The target is the bacterial ribosomal silencing factor RsfS: MAVTPFELARIAAVAADDKKAKDILVLDLSDQTDVCDYFVICTGDNARMADSIVDEIREKIRKNTGLSPLSTEGREGLKWILVDYGSVVVHVFQPEVRDYYRLERLWEDAPRVDVGLEA

The starting binder is a nanobody (VHH): QVQLQESGGGLVQPGGSLRLSCAASGFILGNALMSWVRQAPGEGREWVSFIIIGGGRTYYADSVKGRFTIARDNVKNTLYLLMDSLKSDDTAVYYCAKSKHPFSPPFVEYWGQGTQVTVSS

Predicted complex (target, then binder):
């Protein structure tokens, strides 16, 4: 049951893709901060979709690794949902909030990671 | 006990400058995501700027970009907002905010009391 941070990020990204999340981005933060190793960032077009993406990510990670989140924030508003697994932090946005905060620009120096989502 | 105490607000003419301070106690400011949030009369809250852990990465709302600067002094445990080229639209109560999670500003766990900034000729 040992899972690497990369494998955890990949499971999250694949789960997001399975629920048709848009603009899925995986950032390698291991050289940028000591707090986590990867961000997984994606977009759900509306509250229902964002919530569905989060549910799939949590279910897939639990089934494949046995892990539960250390914390989950934003489920009440569903505009920016954060799921913290320690080494991997998942961000699910609705489009307007993603455009407002531009989280990926804050980390534009971080390498983008190919987790094999497209055939 | 976490406390956030803002100061430095006041009345200033358009084009003027102010420096807001937020003295923090009860936690290490450098380990937290800290924000300046403003609220004008009759308006919702606007995240004006924030600074996150991991290299001092900063965000500015488009409405203030190029005019405002967020900074922190980890020795004094104090957050600053340096405001230049102030406009009447910047009139608001400015709050210092500590977020619950280090990577997401909107989930605020502690707010300061606020300091009034008024830009008027």
């Amino acid at each position: 049951m040992a899972v690497t941070p990369f494998e955890l990020a990949r499971i999250a990204a694949v789960a997001a893709d399975d629920k048709k999340a848009k603009d899925i981005l995986v950032l390698d933060l291991s050289d940028q901060t000591d707090v986590c190793d990867y961000f997984v960032i994606c977009t759900g077009d509306n509250a229902r979709m964002a919530d569905s993406i989060v549910d799939e990510i949590r279910e897939k990670i639990r089934k494949n690794t046995g892990l539960s989140p250390l914390s989950t924030e934003g489920r009440e508003g569903l505009k920016w949902i954060l799921v913290d697994y320690g080494s991997v932090v998942v961000h699910v946005f609705q489009p307007e909030v993603r455009d407002y905060y531009r989280l990926e620009r804050l980390w534009e120096d971080a390498p983008r990671v190919d987790v094999g989502l497209e055939a | 006990q976490v406390q956030l105490q803002e100061s430095g607000g006041g009345l200033v003419q358009p084009g003027g400058s102010l420096r807001l301070s937020c003295a923090a106690s009860g936690f290490i400011l450098g380990n937290a995501l800290m924000s300046w949030v403003r609220q004008a009369p009759g308006e919702g809250r606007e995240w004006v700027s924030f600074i996150i852990i991991g290299g001092g990465r900063t965000y500015y709302a488009d409405s203030v970009k190029g005019r405002f600067t967020i900074a922190r002094d980890n020795v004094k445990n104090t957050l600053y907002l340096l405001m230049d080229s102030l406009k009447s639209d910047d009139t608001a109560v400015y709050y210092c905010a500590k977020s619950k999670h280090p990577f997401s500003p909107p989930f605020v766990e502690y707010w300061g009391q606020g300091t009034q900034v008024t830009v008027s000729s």

The site includes a hydrophobic patch of target Val35, Cys36, Phe39, Leu82, Val89 and Trp107, along with the rings of target Trp80 and Tyr101. The nanobody's CDR3 loop lies across these, while CDR2 meets the target around Gln32, Tyr100 and Leu106, helped by the framework. Numbering runs sequentially along each chain, not by an antibody scheme, and residues belong to the binder unless assigned to the target. All structures here are models, and all binding outcomes are predicted from them rather than measured. Each mutant is compared with the reference, meaning the best design so far.

Q: What does Ile53Thr do in CDR2?

A: Predicted affinity is about the same, so the starting design remains the reference. Ile53 rests against target Val35, whereas the smaller, more polar threonine finds no lasting partner. That hydrophobic contact seems to contribute little here.

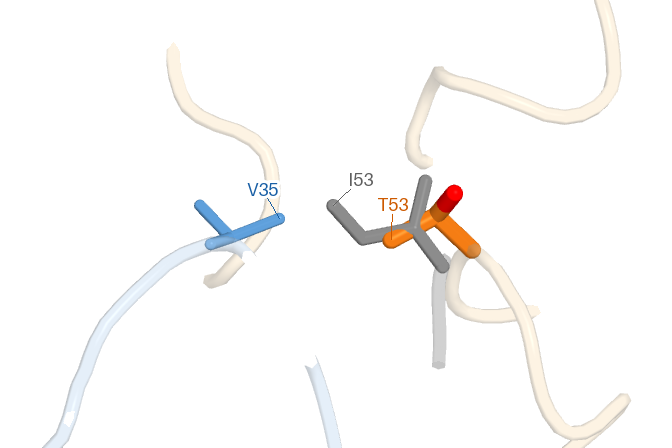
Ile53Thr beside target Val35, with the old side chain in gray, the new one in orange and the target in blue. Dashes in these pictures mark polar contacts in a single prediction; the description keeps to bonds found in a majority of the models.

Q: Suppose CDR2 takes Phe50Ile and Gly54His together?

A: The pair is computed to be strongly unfavorable. Phe50 lies against target Tyr101 and Leu106, and Gly54 grazes target Gln32, Thr33 and Trp107. The mutant cannot be placed reliably, so its contacts are unknown. Losing a broad ring or crowding the glycine's space could each be responsible.

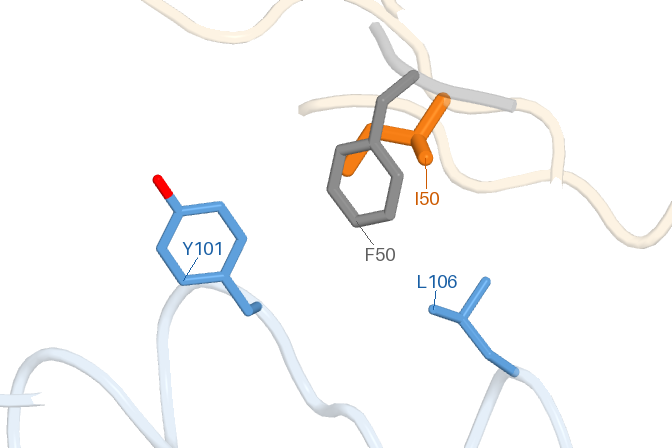
Phe50Ile with target Tyr101 and Leu106.

Q: How about Ile53Val with Arg57Ser, in the same loop?

A: Predicted affinity is lower, and the binding geometry becomes uncertain. In the reference, Arg57 hydrogen-bonds to target Gln32 and the backbone of target Leu106, and leans on target Trp107. Serine probably cannot span those distances, although the shortening of Ile53 beside target Val35 may also matter.

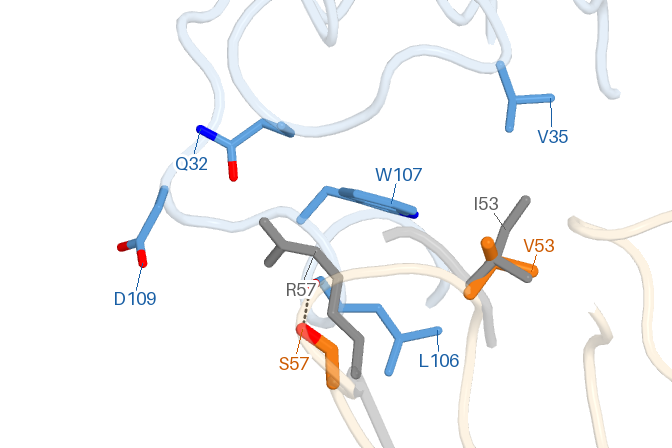
Arg57Ser and Ile53Val with target Gln32, Val35, Leu106, Trp107 and Asp109.

Q: What follows from Ile53Phe in CDR2 plus His101Met in CDR3?

A: Predicted affinity is much lower, with no trustworthy model of the complex. His101 contacts target Leu82 and hydrogen-bonds to target Asp84, a bond methionine cannot donate. Phenylalanine may also be too bulky beside target Val35, and the two effects cannot be separated.

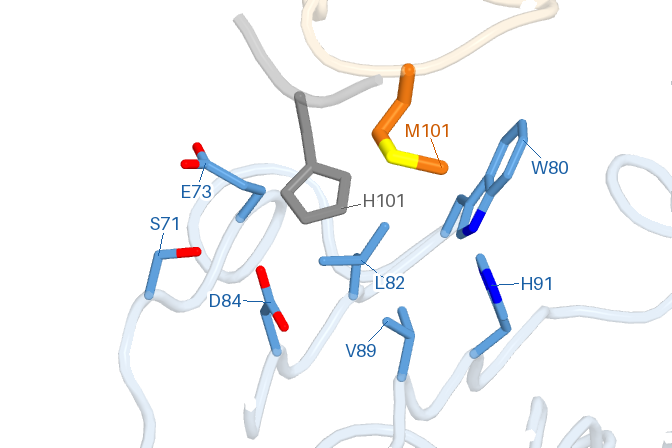
His101Met, laid onto the reference's pose, near target Glu73, Leu82 and Asp84.

Q: Ser104Ala removes a hydroxyl from CDR3. What happens?

A: The substitution is computed to be favorable, and this mutant becomes the reference. Both side chains sit against target Trp80, and His101 now also reaches target Val89. A methyl group plausibly suits the indole surface better than a hydroxyl, which is costly to shield from water without a bonding partner.

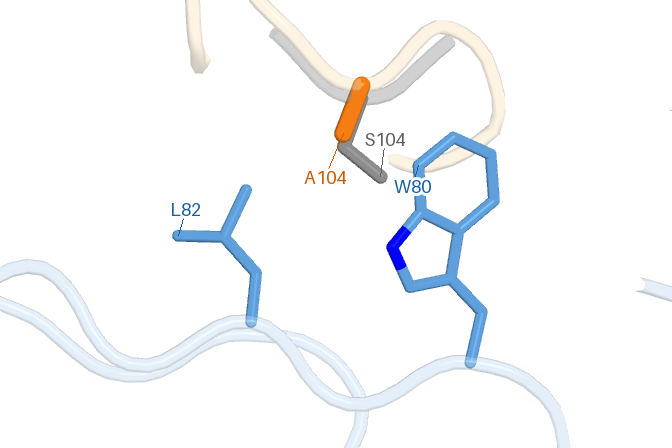
Ser104Ala with target Trp80 and Leu82.

Q: With Ala104 in place, how do His101Asn and Phe103Trp fare in CDR3?

A: Predicted affinity is higher, and both join the reference. Phe103 contacts target Val35, Cys36, Phe39 and Trp107; tryptophan keeps these and adds target Leu82 and Val89. Asn101 gives up histidine's packing on those same two residues and its bond to target Asp84, and only brushes target Glu73 and Leu82. The larger ring may take over space that histidine vacates, but this mutant cannot credit either substitution alone.

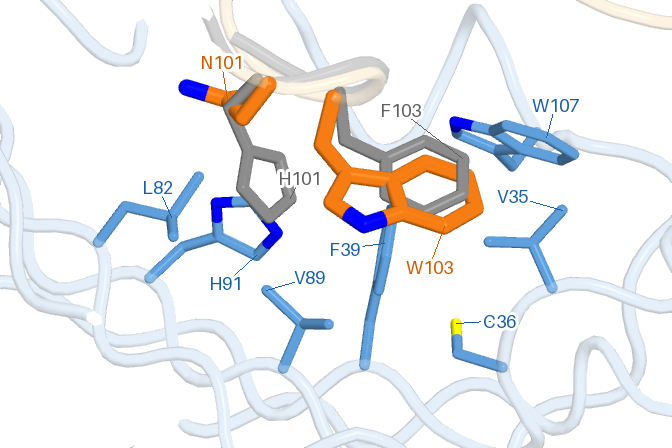
Phe103Trp and His101Asn with target Val35, Cys36, Phe39, Leu82, Val89 and Trp107.

Q: Where do Thr58Ser in CDR2 and Pro105Val in CDR3 lead?

A: They are computed to be highly unfavorable. Local contacts explain little: position 58 still skims target Leu106, and valine, like proline, meets target Trp80 and Tyr101. Elsewhere, some packing is gained, but Asp62 loses its salt bridge to target Arg102, Trp47 leaves target Tyr101, and Trp103 leaves target Leu82. Proline's rigidity may help seat the whole binder.

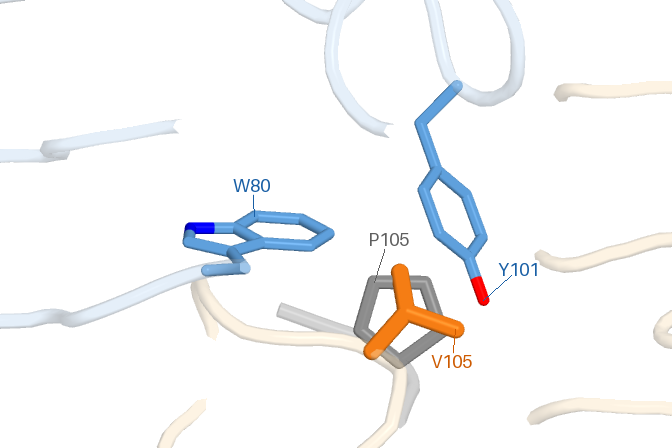
Pro105Val with target Trp80 and Tyr101.

Q: What is the effect of Trp103Ile in CDR3?

A: Predicted affinity is far lower, and the mutant has no dependable placement on the target. Isoleucine is hydrophobic but short and branched, so it probably cannot cover the patch that tryptophan spans, from target Val35 to target Leu82.

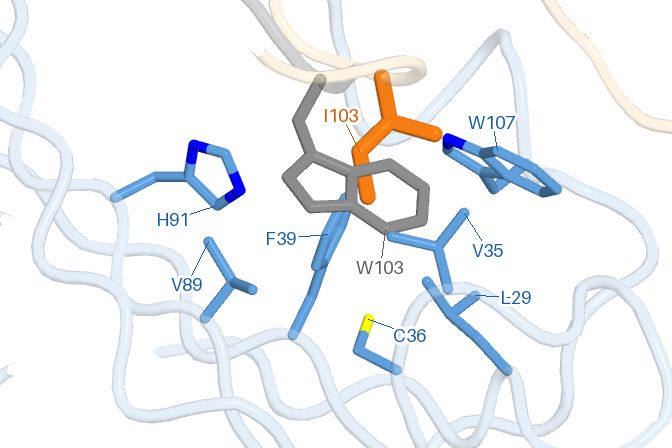
Trp103Ile with target Val35, Cys36, Phe39, Val89 and Trp107.

Q: And Trp103Tyr?

A: This substitution is computed to be strongly unfavorable as well. Tyrosine keeps most of tryptophan's partners but loses target Trp107. Its smaller ring and polar hydroxyl seem a poorer match for this greasy patch, so being aromatic is apparently not enough.

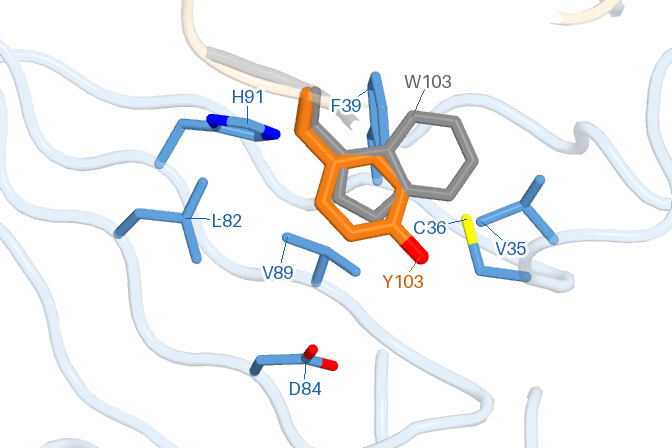
Trp103Tyr with target Val35, Cys36, Phe39, Leu82 and Val89.

Q: What if Thr58Ile in CDR2 accompanies Asn101Met in CDR3?

A: Predicted affinity is much lower. Ile58, like threonine, hardly reaches target Leu106, while Met101 settles against target Glu73 and Leu82, which asparagine only brushes. However, Ile52 and Arg57 lose their packing against target Leu106, and Trp103 loses target Cys36. Added bulk at either position may shift the binder off its other contacts.

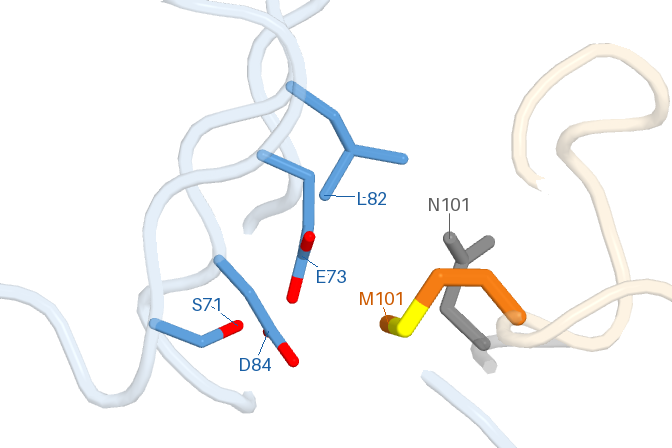
Asn101Met with target Ser71, Glu73, Leu82 and Asp84.

Q: How does CDR3 respond to Ser99Gly with Trp103Phe?

A: The combination is computed to be very unfavorable. Neither residue at 99 has a stable target partner, and phenylalanine, like tyrosine, keeps the patch except for target Trp107. Phe103 does reach that residue in the starting design, so the surrounding loop seems to matter. A smaller ring and a more flexible backbone may both contribute.

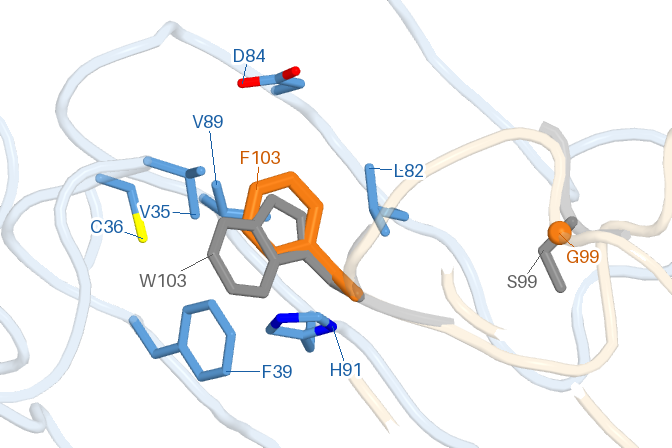
Trp103Phe and Ser99Gly with target Val35, Cys36, Phe39, Leu82 and Val89.

Q: Take Leu29Val in CDR1 and Arg57Leu in CDR2. What results?

A: A much lower predicted affinity. Position 29 makes no consistent target contact in either form. Leu57 preserves the packing against target Leu106 and Trp107, but loses arginine's hydrogen bonds and the salt bridge it makes to target Asp109 in this reference. Those polar losses are the likelier cause, though an internal effect of Val29 remains possible.

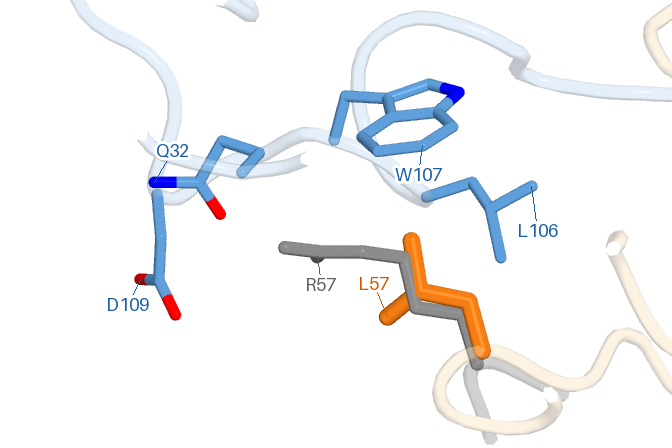
Arg57Leu with target Gln32, Leu106, Trp107 and Asp109.

Q: What does Pro106Leu do in CDR3?

A: It is computed to be unfavorable. Proline touches target Trp80 and Tyr101; leucine keeps the former but trades the latter for target Glu73 and Leu82. Tyr59 and Asn101 gain hydrogen bonds, yet framework Trp47 loses its hold on target Tyr100 and Tyr101, and Ile52 leaves target Leu106. The compact proline may keep both sides of the interface seated at once.

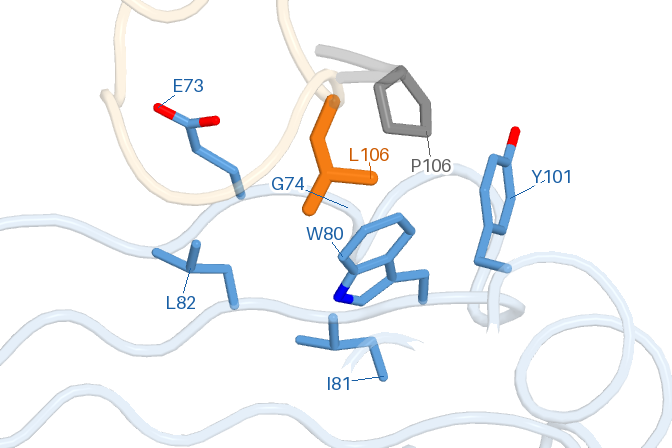
Pro106Leu with target Glu73, Trp80, Leu82 and Tyr101.

Q: What about Pro105Met with Phe107Tyr, also in CDR3?

A: Predicted affinity is far lower. Met105 retains target Tyr101 but loses target Trp80. Tyr107 stays against target Glu73 and Gly74, and exchanges packing on target Trp80 for a hydrogen bond to its backbone. Lys100 and Asn101 gain contacts while Trp47 and Phe50 lose some. The new bonds apparently do not repay the lost aromatic packing.

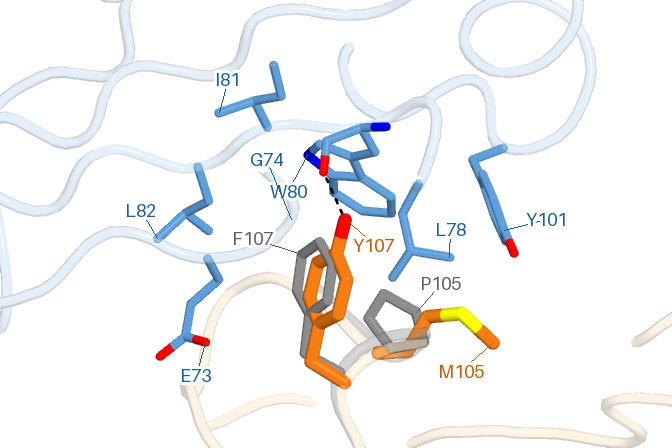
Phe107Tyr and Pro105Met with target Glu73, Gly74, Trp80 and Tyr101.

Q: How do Gly55Pro in CDR2 and Pro102Leu in CDR3 compare with the reference?

A: Together they are computed to be favorable, and both are carried forward. Leu102 nestles against target Val35, which proline only grazes, and Ile53 now meets it too. Arg57 swaps its hydrogen bond to target Gln32 for packing, and stops packing against target Leu106. Position 55 has no settled target contact before or after. Better cover of target Val35, a stiffer CDR2, or both could explain the gain.

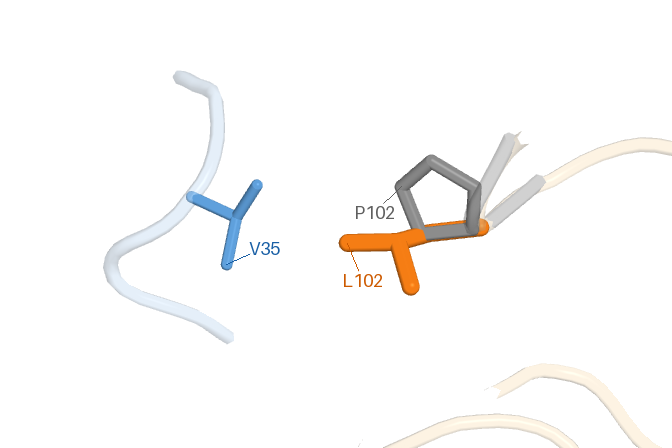
Pro102Leu beside target Val35.

Q: On this reference, what does Arg57Gly do in CDR2?

A: Predicted affinity is much lower. Arginine lies against target Gln32 and Trp107, bonds to the backbone of target Leu106 and pairs with target Asp109. Glycine keeps only a faint touch on target Leu106, and Ile53 slips off target Val35. This lone substitution agrees with the serine and leucine mutants in suggesting that the position needs both length and a charged, hydrogen-bonding tip.

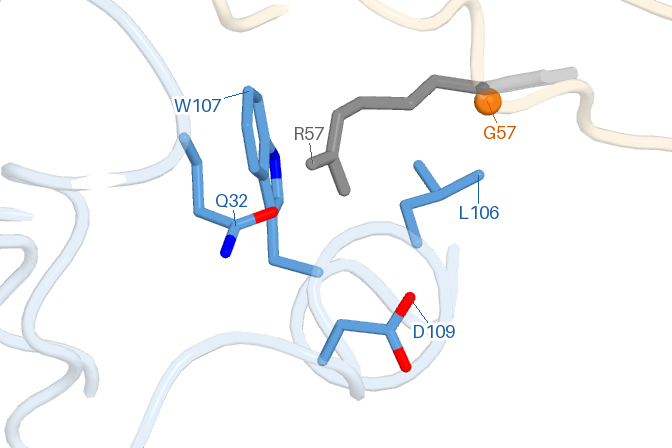
Arg57Gly with target Gln32, Leu106, Trp107 and Asp109.

The best design overall carries Gly55Pro, His101Asn, Pro102Leu, Phe103Trp and Ser104Ala. Its predicted affinity is far higher than the starting design's, and its interface is modeled with confidence.

Its sequence is: QVQLQESGGGLVQPGGSLRLSCAASGFILGNALMSWVRQAPGEGREWVSFIIIGPGRTYYADSVKGRFTIARDNVKNTLYLLMDSLKSDDTAVYYCAKSKNLWAPPFVEYWGQGTQVTVSS

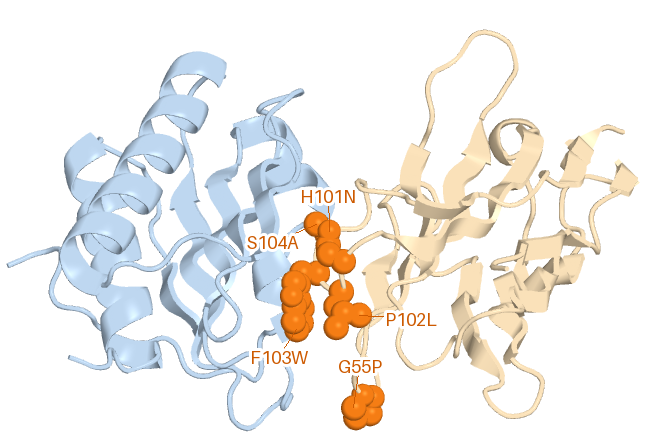
The whole final complex, with the target in pale blue, the binder in pale orange and side chains that differ from the start as orange spheres.

The predictions favor a binder that covers the hydrophobic patch of RsfS with tryptophan at 103, accompanied here by a small Asn101 and by Leu102 against target Val35. Around target Trp80 and Tyr101 they favor the nonpolar run of Ala104, Pro105, Pro106 and Phe107, supported by Trp47, Phe50 and Tyr59. Arg57 is the best-supported polar anchor, facing target Asp109. Lys100 and Asp62 form modeled salt bridges to target Glu73 and Arg102, though their worth is untested, and position 53 tolerates threonine in the starting design.

The predictions argue against shrinking Trp103, removing Arg57 or replacing Pro106, and, from paired substitutions only, against replacing Phe50 or Pro105. An extra contact or hydrogen bond is generally not favored when it displaces the packing already in place.